# Shaping a minibinder against a UPF0102 protein

The target is SAMN05421630_102409, a UPF0102 family protein from Actinomycetota. The site spans part of a helix, neighbouring strands and loops, and mixes hydrophobic and charged side chains.

Target sequence: MAPQRGKTGDPRKALGRRGEELAAEHLREQGLVILSRNWRCGEGELDIVATDRKRLIVCEVKTRSGEGYGTPAESVTDDKAARIRRLATRWLIEFKVAWCPVRFDVVAVECVAEEKPRIRHFRGAF

The binder is a helical miniprotein of 75 residues.

Starting sequence: PESIEELARKFKEADRKTKEALERGDAEGVKKYHKELIEAYAKLAKNYPGEEETEPAAIDLIILKVKVEKFFAAQ

Co-folded model of the target and the binder:
């Protein structure tokens, strides 16, 4: 059943964008400063780059729509983690920064229709 | 060569002045003090890489670059 044959309407893209907005809001509520969103280079994309003013926090956002989903998004595969670490290095080069501490987080966003989103924040996930 | 303490002080002063210029909408001050900030950071990064003073300065510089870009985009 297709609710609308939509020119704009891939529900997964809309869900992903909403999840990233919610993650960014969550990070701001935690006192973090958002530095980049959806930053891209030739090797890929970083979802959110933020800081707590002491370190860089690179945050992978995982968004799901699912009631009763039992297993939360836990980890990033080793291959994806390695790629995100390389992208963080590329980000630092673009910002012309020699060194700073970096932490890698996952924010899992569960969007259930008609309910408040549920956010789990895994600090230092990888 | 300037000491790490002198450069850190210059960096902190330029950071403060840039923020103040941003708050009052002083575009010329923003340009001037942000340039001073970048120059102080460049010396810290060149002469004192990896030191406790240099790593926080990198983060403060990045934060302020984003604010300055937004300020001029809104002009």
């Amino acid at each position: 059943m297709a609710p609308q044959r939509g020119k704009t309407g891939d529900p997964r893209k809309a869900l992903g964008r909403r999840g990233e907005e919610l993650a960014a809001e969550h990070l701001r509520e935690q006192g973090l400063v958002i530095l980049s969103r959806n930053w891209r280079c030739g090797e890929g994309e970083l979802d959110i780059v933020a800081t707590d003013r002491k370190r860089l926090i690179v945050c992978e956002v995982k968004t799901r729509s699912g009631e009763g989903y039992g297993t939360p998004a836990e980890s990033v595969t080793d291959d994806k983690a390695a790629r995100i670490r390389r992208l963080a290095t590329r980000w630092l080069i673009e910002f012309k920064v020699a060194w700073c501490p970096v932490r890698f987080d996952v924010v899992a966003v569960e969007c259930v229709a008609e309910e408040k989103p549920r956010i789990r924040h895994f600090r230092g996930a990888f | 060569p300037e000491s790490i303490e002198e450069l850190a002080r210059k960096f902190k002063e330029a950071d403060r002045k840039t923020k103040e210029a941003l708050e009052r909408g002083d575009a010329e001050g923003v340009k001037k003090y942000h340039k001073e900030l970048i120059e102080a950071y460049a010396k810290l990064a060149k002469n004192y890489p990896g030191e406790e003073e240099t790593e926080p300065a990198a983060i403060d510089l990045i934060i302020l670059k984003v604010k300055v870009e937004k300020f001029f985009a809104a002009q």

Nothing here is measured in a lab: every structure and outcome comes from a computer prediction. Each trial mutates the working design, meaning the best variant so far, and is judged against it.

## Helix 3 and the target's helix

### Trial 1

Problem: What does reversing a charge on the binder's helix 3 with E69R do?

Solution: Predicted binding is stronger. The glutamate has no steady contact, whereas arginine forms a salt bridge with target E94, hydrogen bonds to its backbone and rests against target F95. A long, positive side chain seems to suit this acidic spot. E69R joins the working design.

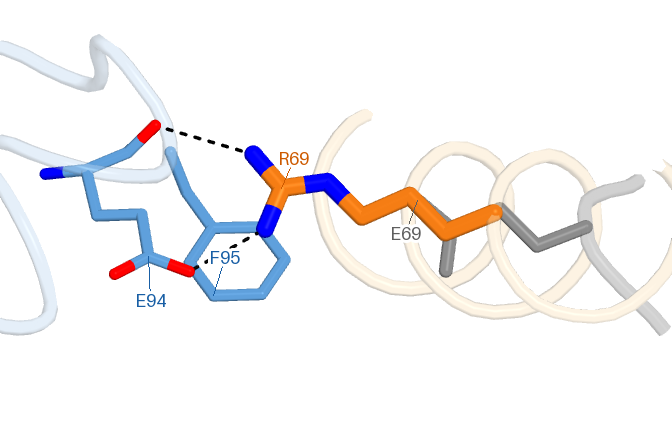
E69R, with the old side chain in gray, the new one in orange, and target E94 and F95 in blue. Each close-up shows one of several predicted models, with close polar atoms joined by dashes; the description keeps to bonds found in a majority of the models.

### Trial 2

Problem: How does K65T, one turn back along the helix, fare?

Solution: It brings a large predicted gain and is kept. Threonine gives up the lysine's hydrogen bond to the backbone of target F95 but still touches that residue. Elsewhere, binder I59 picks up target K54, and binder R69 settles against target E94. The smaller side chain may let the helix seat better.

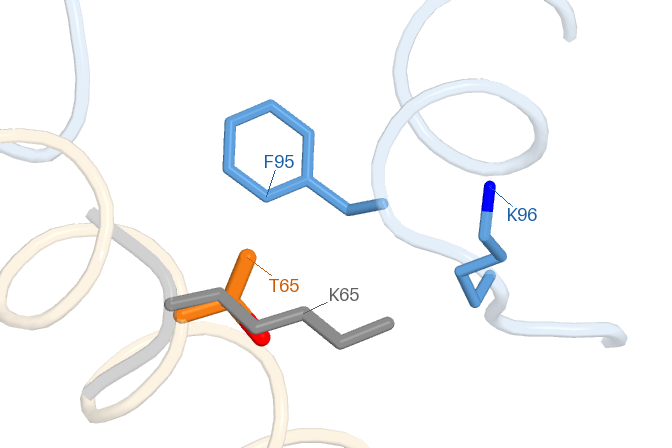
K65T beside target F95 and K96.

## The middle of helix 3

### Trial 3

Problem: What happens when I62Y puts an aromatic ring midway along helix 3?

Solution: Predicted binding is much weaker. Isoleucine sits among target L35, W91, F95 and V97, and with tyrosine the binder has no reliable placement. This hydrophobic cluster probably lacks room for the ring.

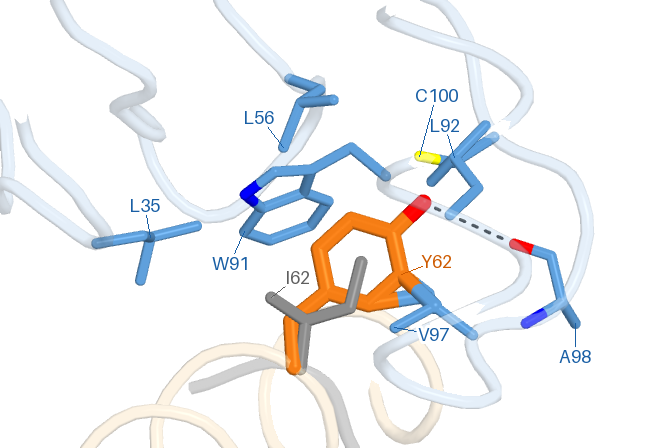
I62Y among target residues including L35, W91 and V97.

### Trial 4

Problem: What about tryptophan next door, with I63W?

Solution: The result is a large predicted loss. Isoleucine lies against T51 on a target strand, while the variant cannot be positioned with confidence. The bulky double ring may crowd that strand.

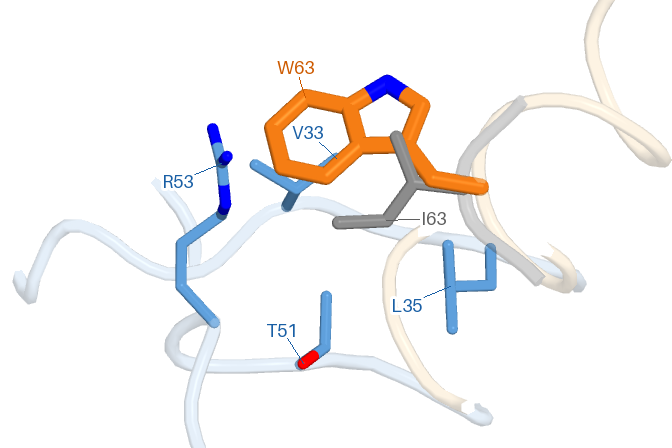
I63W near target V33, L35, T51 and R53.

### Trial 5

Problem: How does a small, acidic replacement, I63D, compare?

Solution: Predicted binding is far weaker. The modelled arrangement is uncertain, so no contacts can be read from it. Plausibly, aspartate gives up the nonpolar contact with target T51 and adds a charge that is costly to shield from water.

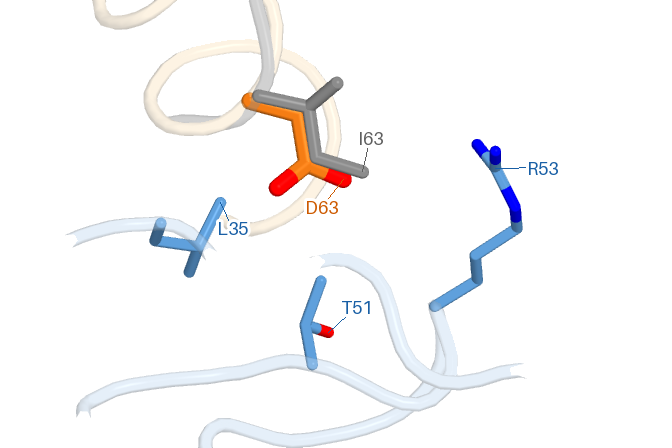
I63D laid onto the earlier design's pose, with target L35, T51 and R53.

### Trial 6

Problem: What does enlarging another helix 3 isoleucine with I59W do?

Solution: It causes a large predicted loss. Tryptophan retains the isoleucine's contacts with target R53, K54, R55 and C100, adds target T51 and hydrogen bonds to the R53 backbone. Binder D60 and I63 also gain contacts, with target R53 and V33 respectively.

However, binder Y41 loses its hold on target V97 and A98, and binder E55 leaves target W99. The ring may shift the binder, buying local contacts at the expense of more valuable ones.

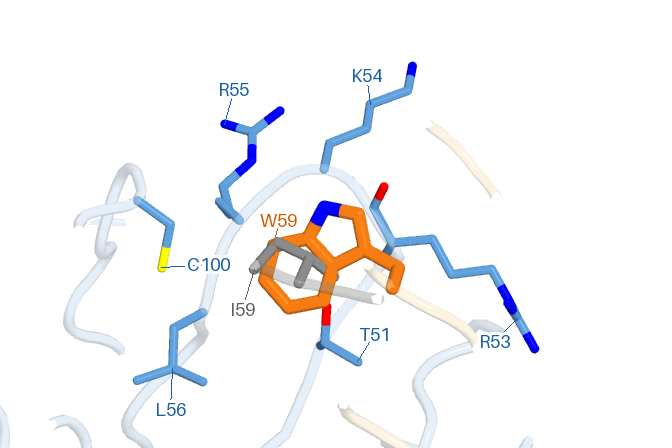
I59W with target T51, R53 through L56, and C100.

## Around the target's hydrophobic cluster

### Trial 7

Problem: What comes of making a helix 3 position nonpolar with R69L?

Solution: Predicted binding becomes much weaker, and the binder's position is left in doubt. Leucine could in principle touch target F95, but its side chain cannot supply the arginine's salt bridge or hydrogen bond to target E94.

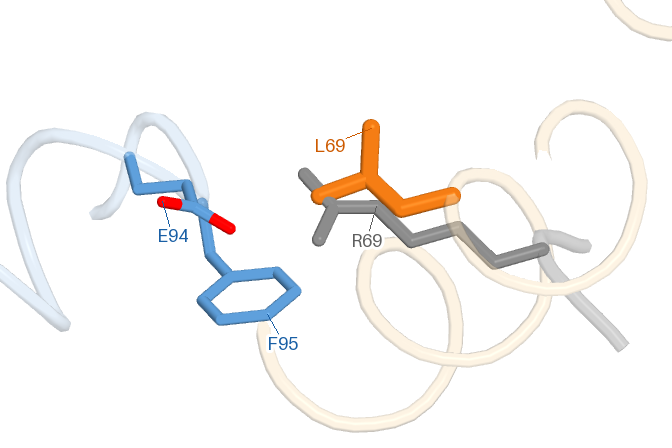
R69L beside target E94 and F95.

### Trial 8

Problem: And the shorter, branched side chain of R69V?

Solution: This too is a large predicted loss, with no dependable model of the complex. Two nonpolar replacements faring alike suggests that the arginine's charge and reach toward target E94 matter.

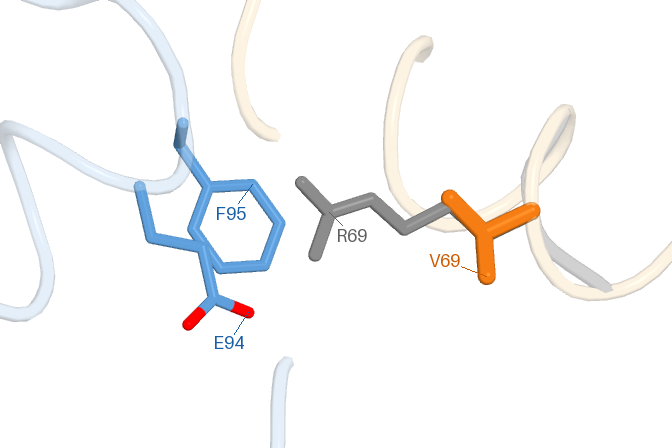
R69V overlaid on the earlier design's pose, with target E94 and F95.

### Trial 9

Problem: How does Y41S, on the binder's helix 2, change things?

Solution: Predicted binding is far weaker. Tyrosine leans on target V97 and hydrogen bonds to the backbone of target A98. Serine also has a hydroxyl but makes no lasting contact, presumably because it is too short. Binder L61 now touches V97, while binder I62 loses target F95 and binder R69 loses its hydrogen bond to the target's E94 backbone.

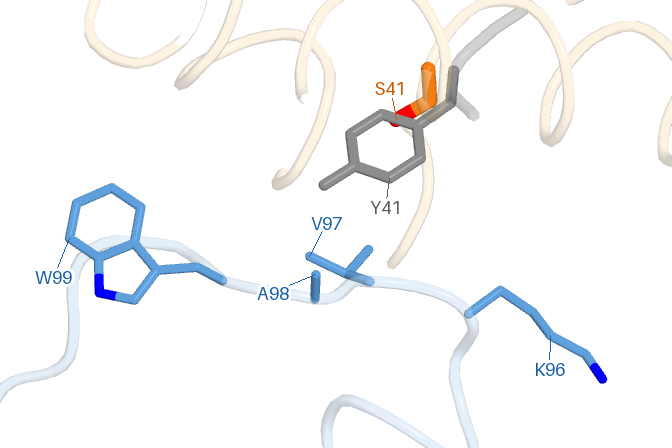
Y41S beside target K96, V97, A98 and W99.

### Trial 10

Problem: Back on helix 3, what is the effect of I62W?

Solution: A large predicted loss follows. The isoleucine's fit among target L35, W91, F95 and V97 gives way to an unresolved arrangement. As with tyrosine, size and shape are the likely obstacles, even in hydrophobic surroundings.

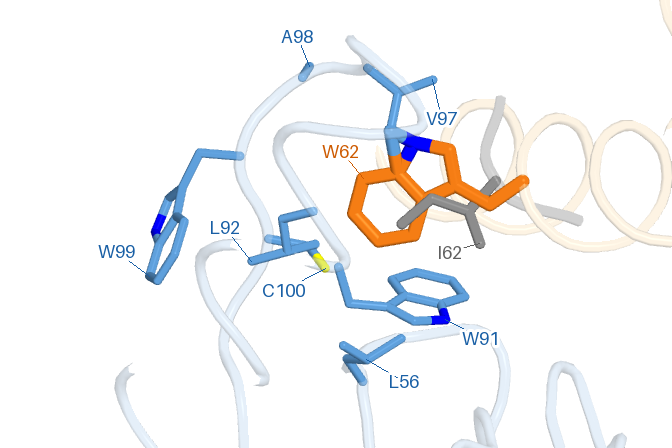
I62W among target residues including L56, W91, L92 and V97.

### Trial 11

Problem: What happens when E55I removes a charge early in helix 3?

Solution: Predicted binding is stronger, and the mutation is carried forward. Glutamate touches target W99, while isoleucine touches both W99 and P101. The rings of these two loop residues probably favor a nonpolar partner.

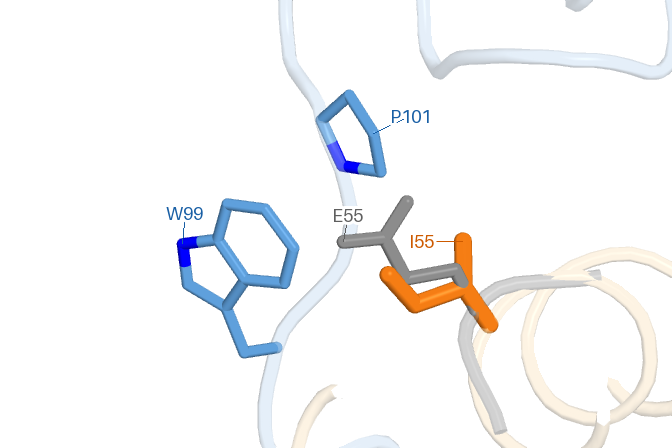
E55I next to target W99 and P101.

## Near the target's charged residues

### Trial 12

Problem: How does a positive charge in mid-helix 3, I63R, fare?

Solution: It gives a large predicted loss. In this working design the isoleucine contacts target T51 and R53, and with arginine no trustworthy placement emerges. Repulsion from R53 may contribute, but the losses with aspartate and tryptophan suggest a broader need for a compact, nonpolar side chain.

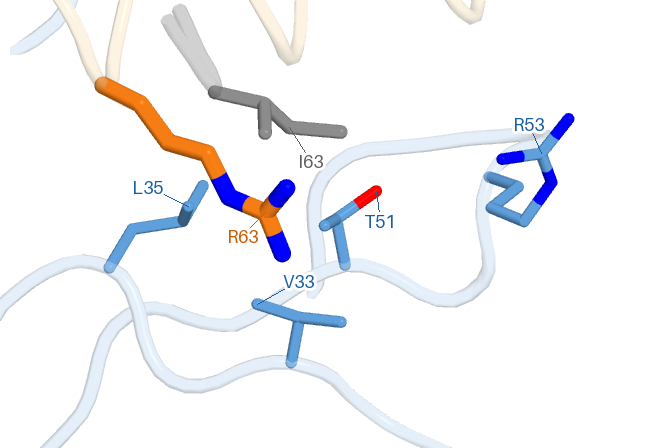
I63R near target V33, L35, T51 and R53.

### Trial 13

Problem: What does R69V do now that the binder carries E55I?

Solution: Predicted binding is again much weaker. Valine cannot reproduce the arginine's polar bonds to target E94, and the modelled complex is unreliable. The added contact at the other end of the helix apparently does not compensate.

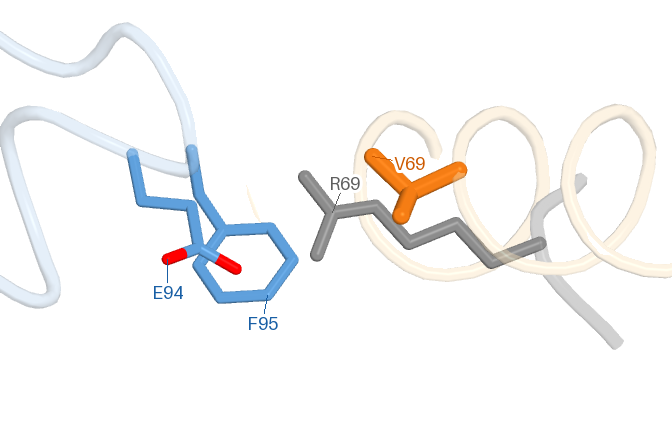
R69V with target E94 and F95.

### Trial 14

Problem: What follows from placing an acid on helix 2 with I38E?

Solution: Predicted binding is essentially unchanged, so the mutation is not adopted. Both side chains lie against target K96, and glutamate adds a salt bridge. That attraction may only just repay the cost of drawing the charges away from water.

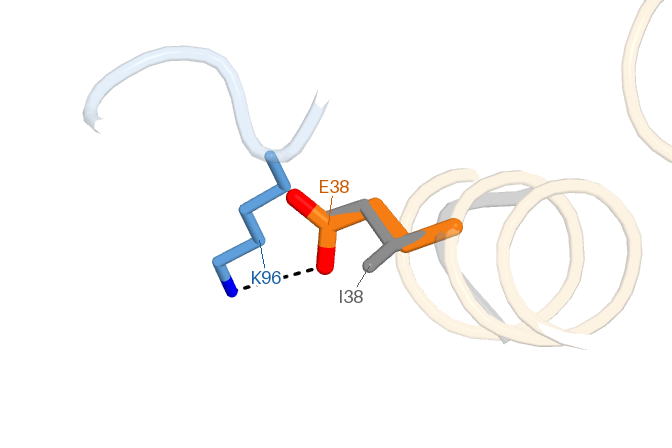
I38E beside target K96.

### Trial 15

Problem: What if I38E comes together with E51K, in the binder loop before helix 3?

Solution: The pair yields a predicted gain, and both enter the working design. Binder E38 again bridges to target K96, while binder position 51 has no steady contact before or after. Since I38E alone is neutral, E51K appears to make the difference, by itself or in combination. The contacts do not explain how.

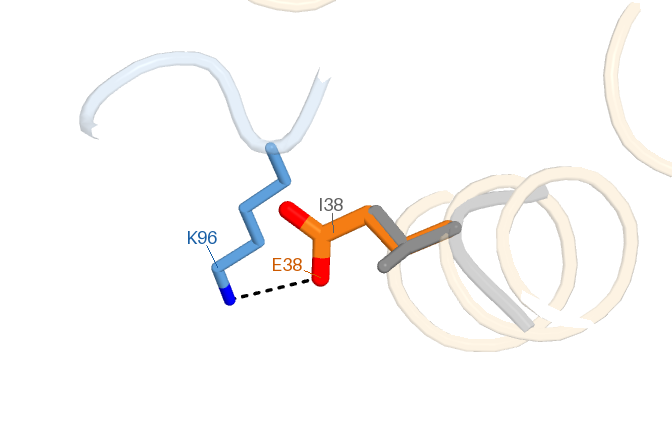
I38E, from the paired trial, with target K96.

## Facing the target's loops and helix end

### Trial 16

Problem: How do K19H on helix 1 and T65I on helix 3 fare together?

Solution: Predicted binding is far weaker. Binder position 19 has no regular target contact in either form, and isoleucine touches target F95 as threonine does. Binder I59 trades target K54 for T51, and binder Y41 loses its hydrogen bond to target A98. The larger residue at 65 may nudge the binder, but the two mutations' effects cannot be separated.

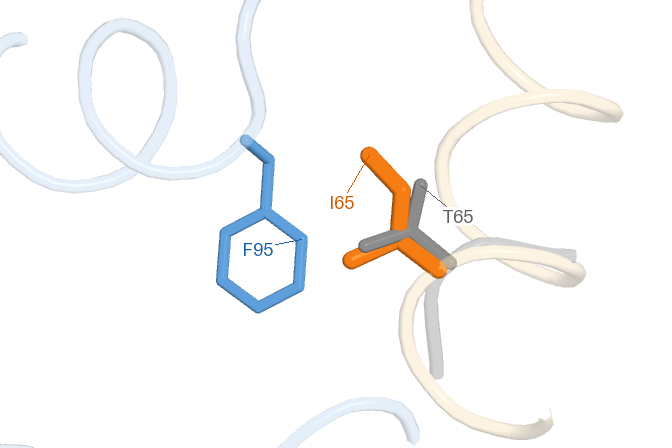
T65I against target F95.

### Trial 17

Problem: What does the polar swap I59Q do on helix 3?

Solution: It produces a large predicted loss. Glutamine still touches target R53, K54 and R55 and gains a hydrogen bond to target T51, but contact with target C100 disappears. Taken with I59W, this suggests that isoleucine's compact, nonpolar fit is worth more here than an extra hydrogen bond.

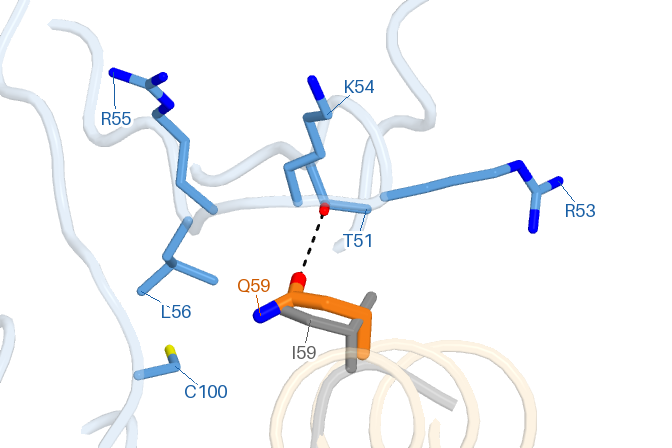
I59Q with target T51, R53 through L56, and C100.

### Trial 18

Problem: What happens when T65K restores the starting lysine?

Solution: Predicted binding is much weaker. Lysine, like threonine, touches target F95, but binder E38 loses its contact and salt bridge with target K96. The long, positive side chain might disturb K96. That bridge is unlikely to be the whole story, since threonine is also favored before E38 is present.

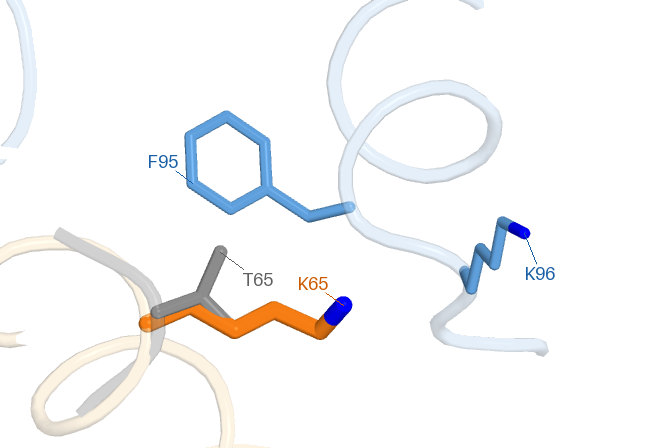
T65K beside target F95 and K96.

### Trial 19

Problem: How does Y41Q, which swaps a helix 2 ring for a flexible amide, compare?

Solution: It is a predicted loss, so tyrosine stays. Glutamine only grazes target K96 and V97 and lacks the hydrogen bond to target A98. As Y41S also suggests, the rigid ring probably both covers V97 and holds the hydroxyl in position.

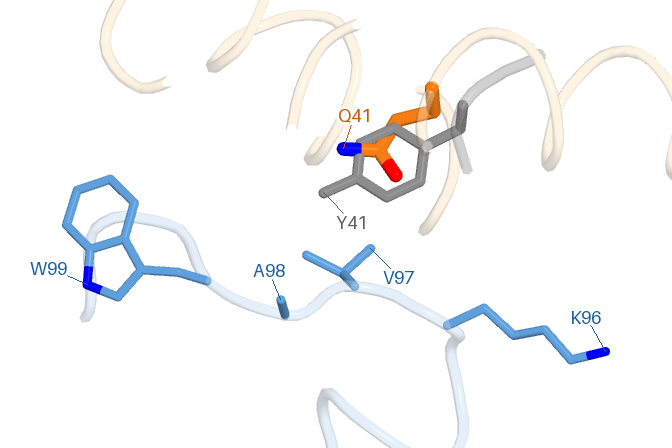
Y41Q beside target K96, V97, A98 and W99.

## The whole interface

The best design overall comes from trial 15 and carries I38E, E51K, E55I, K65T and E69R. Its predicted binding is much stronger than the starting design's, and its interface is modelled with confidence.

Final sequence: PESIEELARKFKEADRKTKEALERGDAEGVKKYHKELEEAYAKLAKNYPGKEETIPAAIDLIILTVKVRKFFAAQ

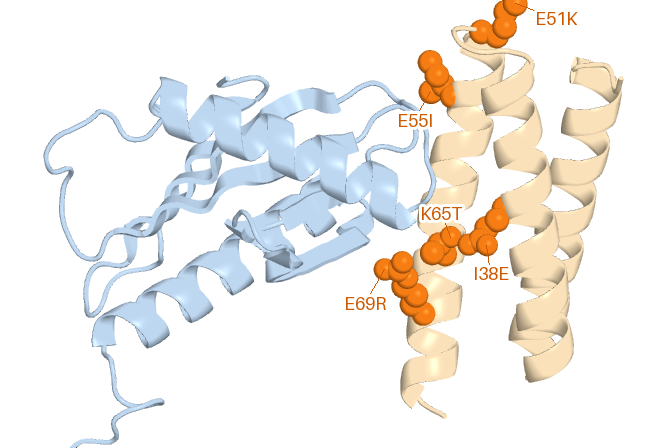
The final complex, with the target in pale blue, the binder in pale orange and side chains that differ from the start as orange spheres.

## What this target wants from a binder

The predictions favor a stripe of compact, nonpolar side chains along helix 3. At its centre, binder I62 fits among target L35, W91, F95 and V97. Binder I59 spans the target's R53 to R55 loop and C100, binder I63 meets target T51 and R53, and binder I55 covers target W99 and P101. Binder A58 and V66 complete the stripe, though neither is varied here.

Around the stripe, the predictions favor specific polar residues on the binder: tyrosine at 41 to reach the target's A98 backbone, arginine at 69 to pair with target E94, and a small threonine at 65 beside target F95. Binder E38 pairs with target K96, but shows a predicted gain only alongside binder K51.

The changes to avoid, by these predictions, are large aromatic rings at binder positions 59, 62 and 63, glutamine at 59, either charge at 63, lysine at 65, nonpolar residues at 69 and smaller polar residues at 41. A new hydrogen bond or salt bridge does not ensure a predicted gain, so weigh it against what happens across the rest of the interface.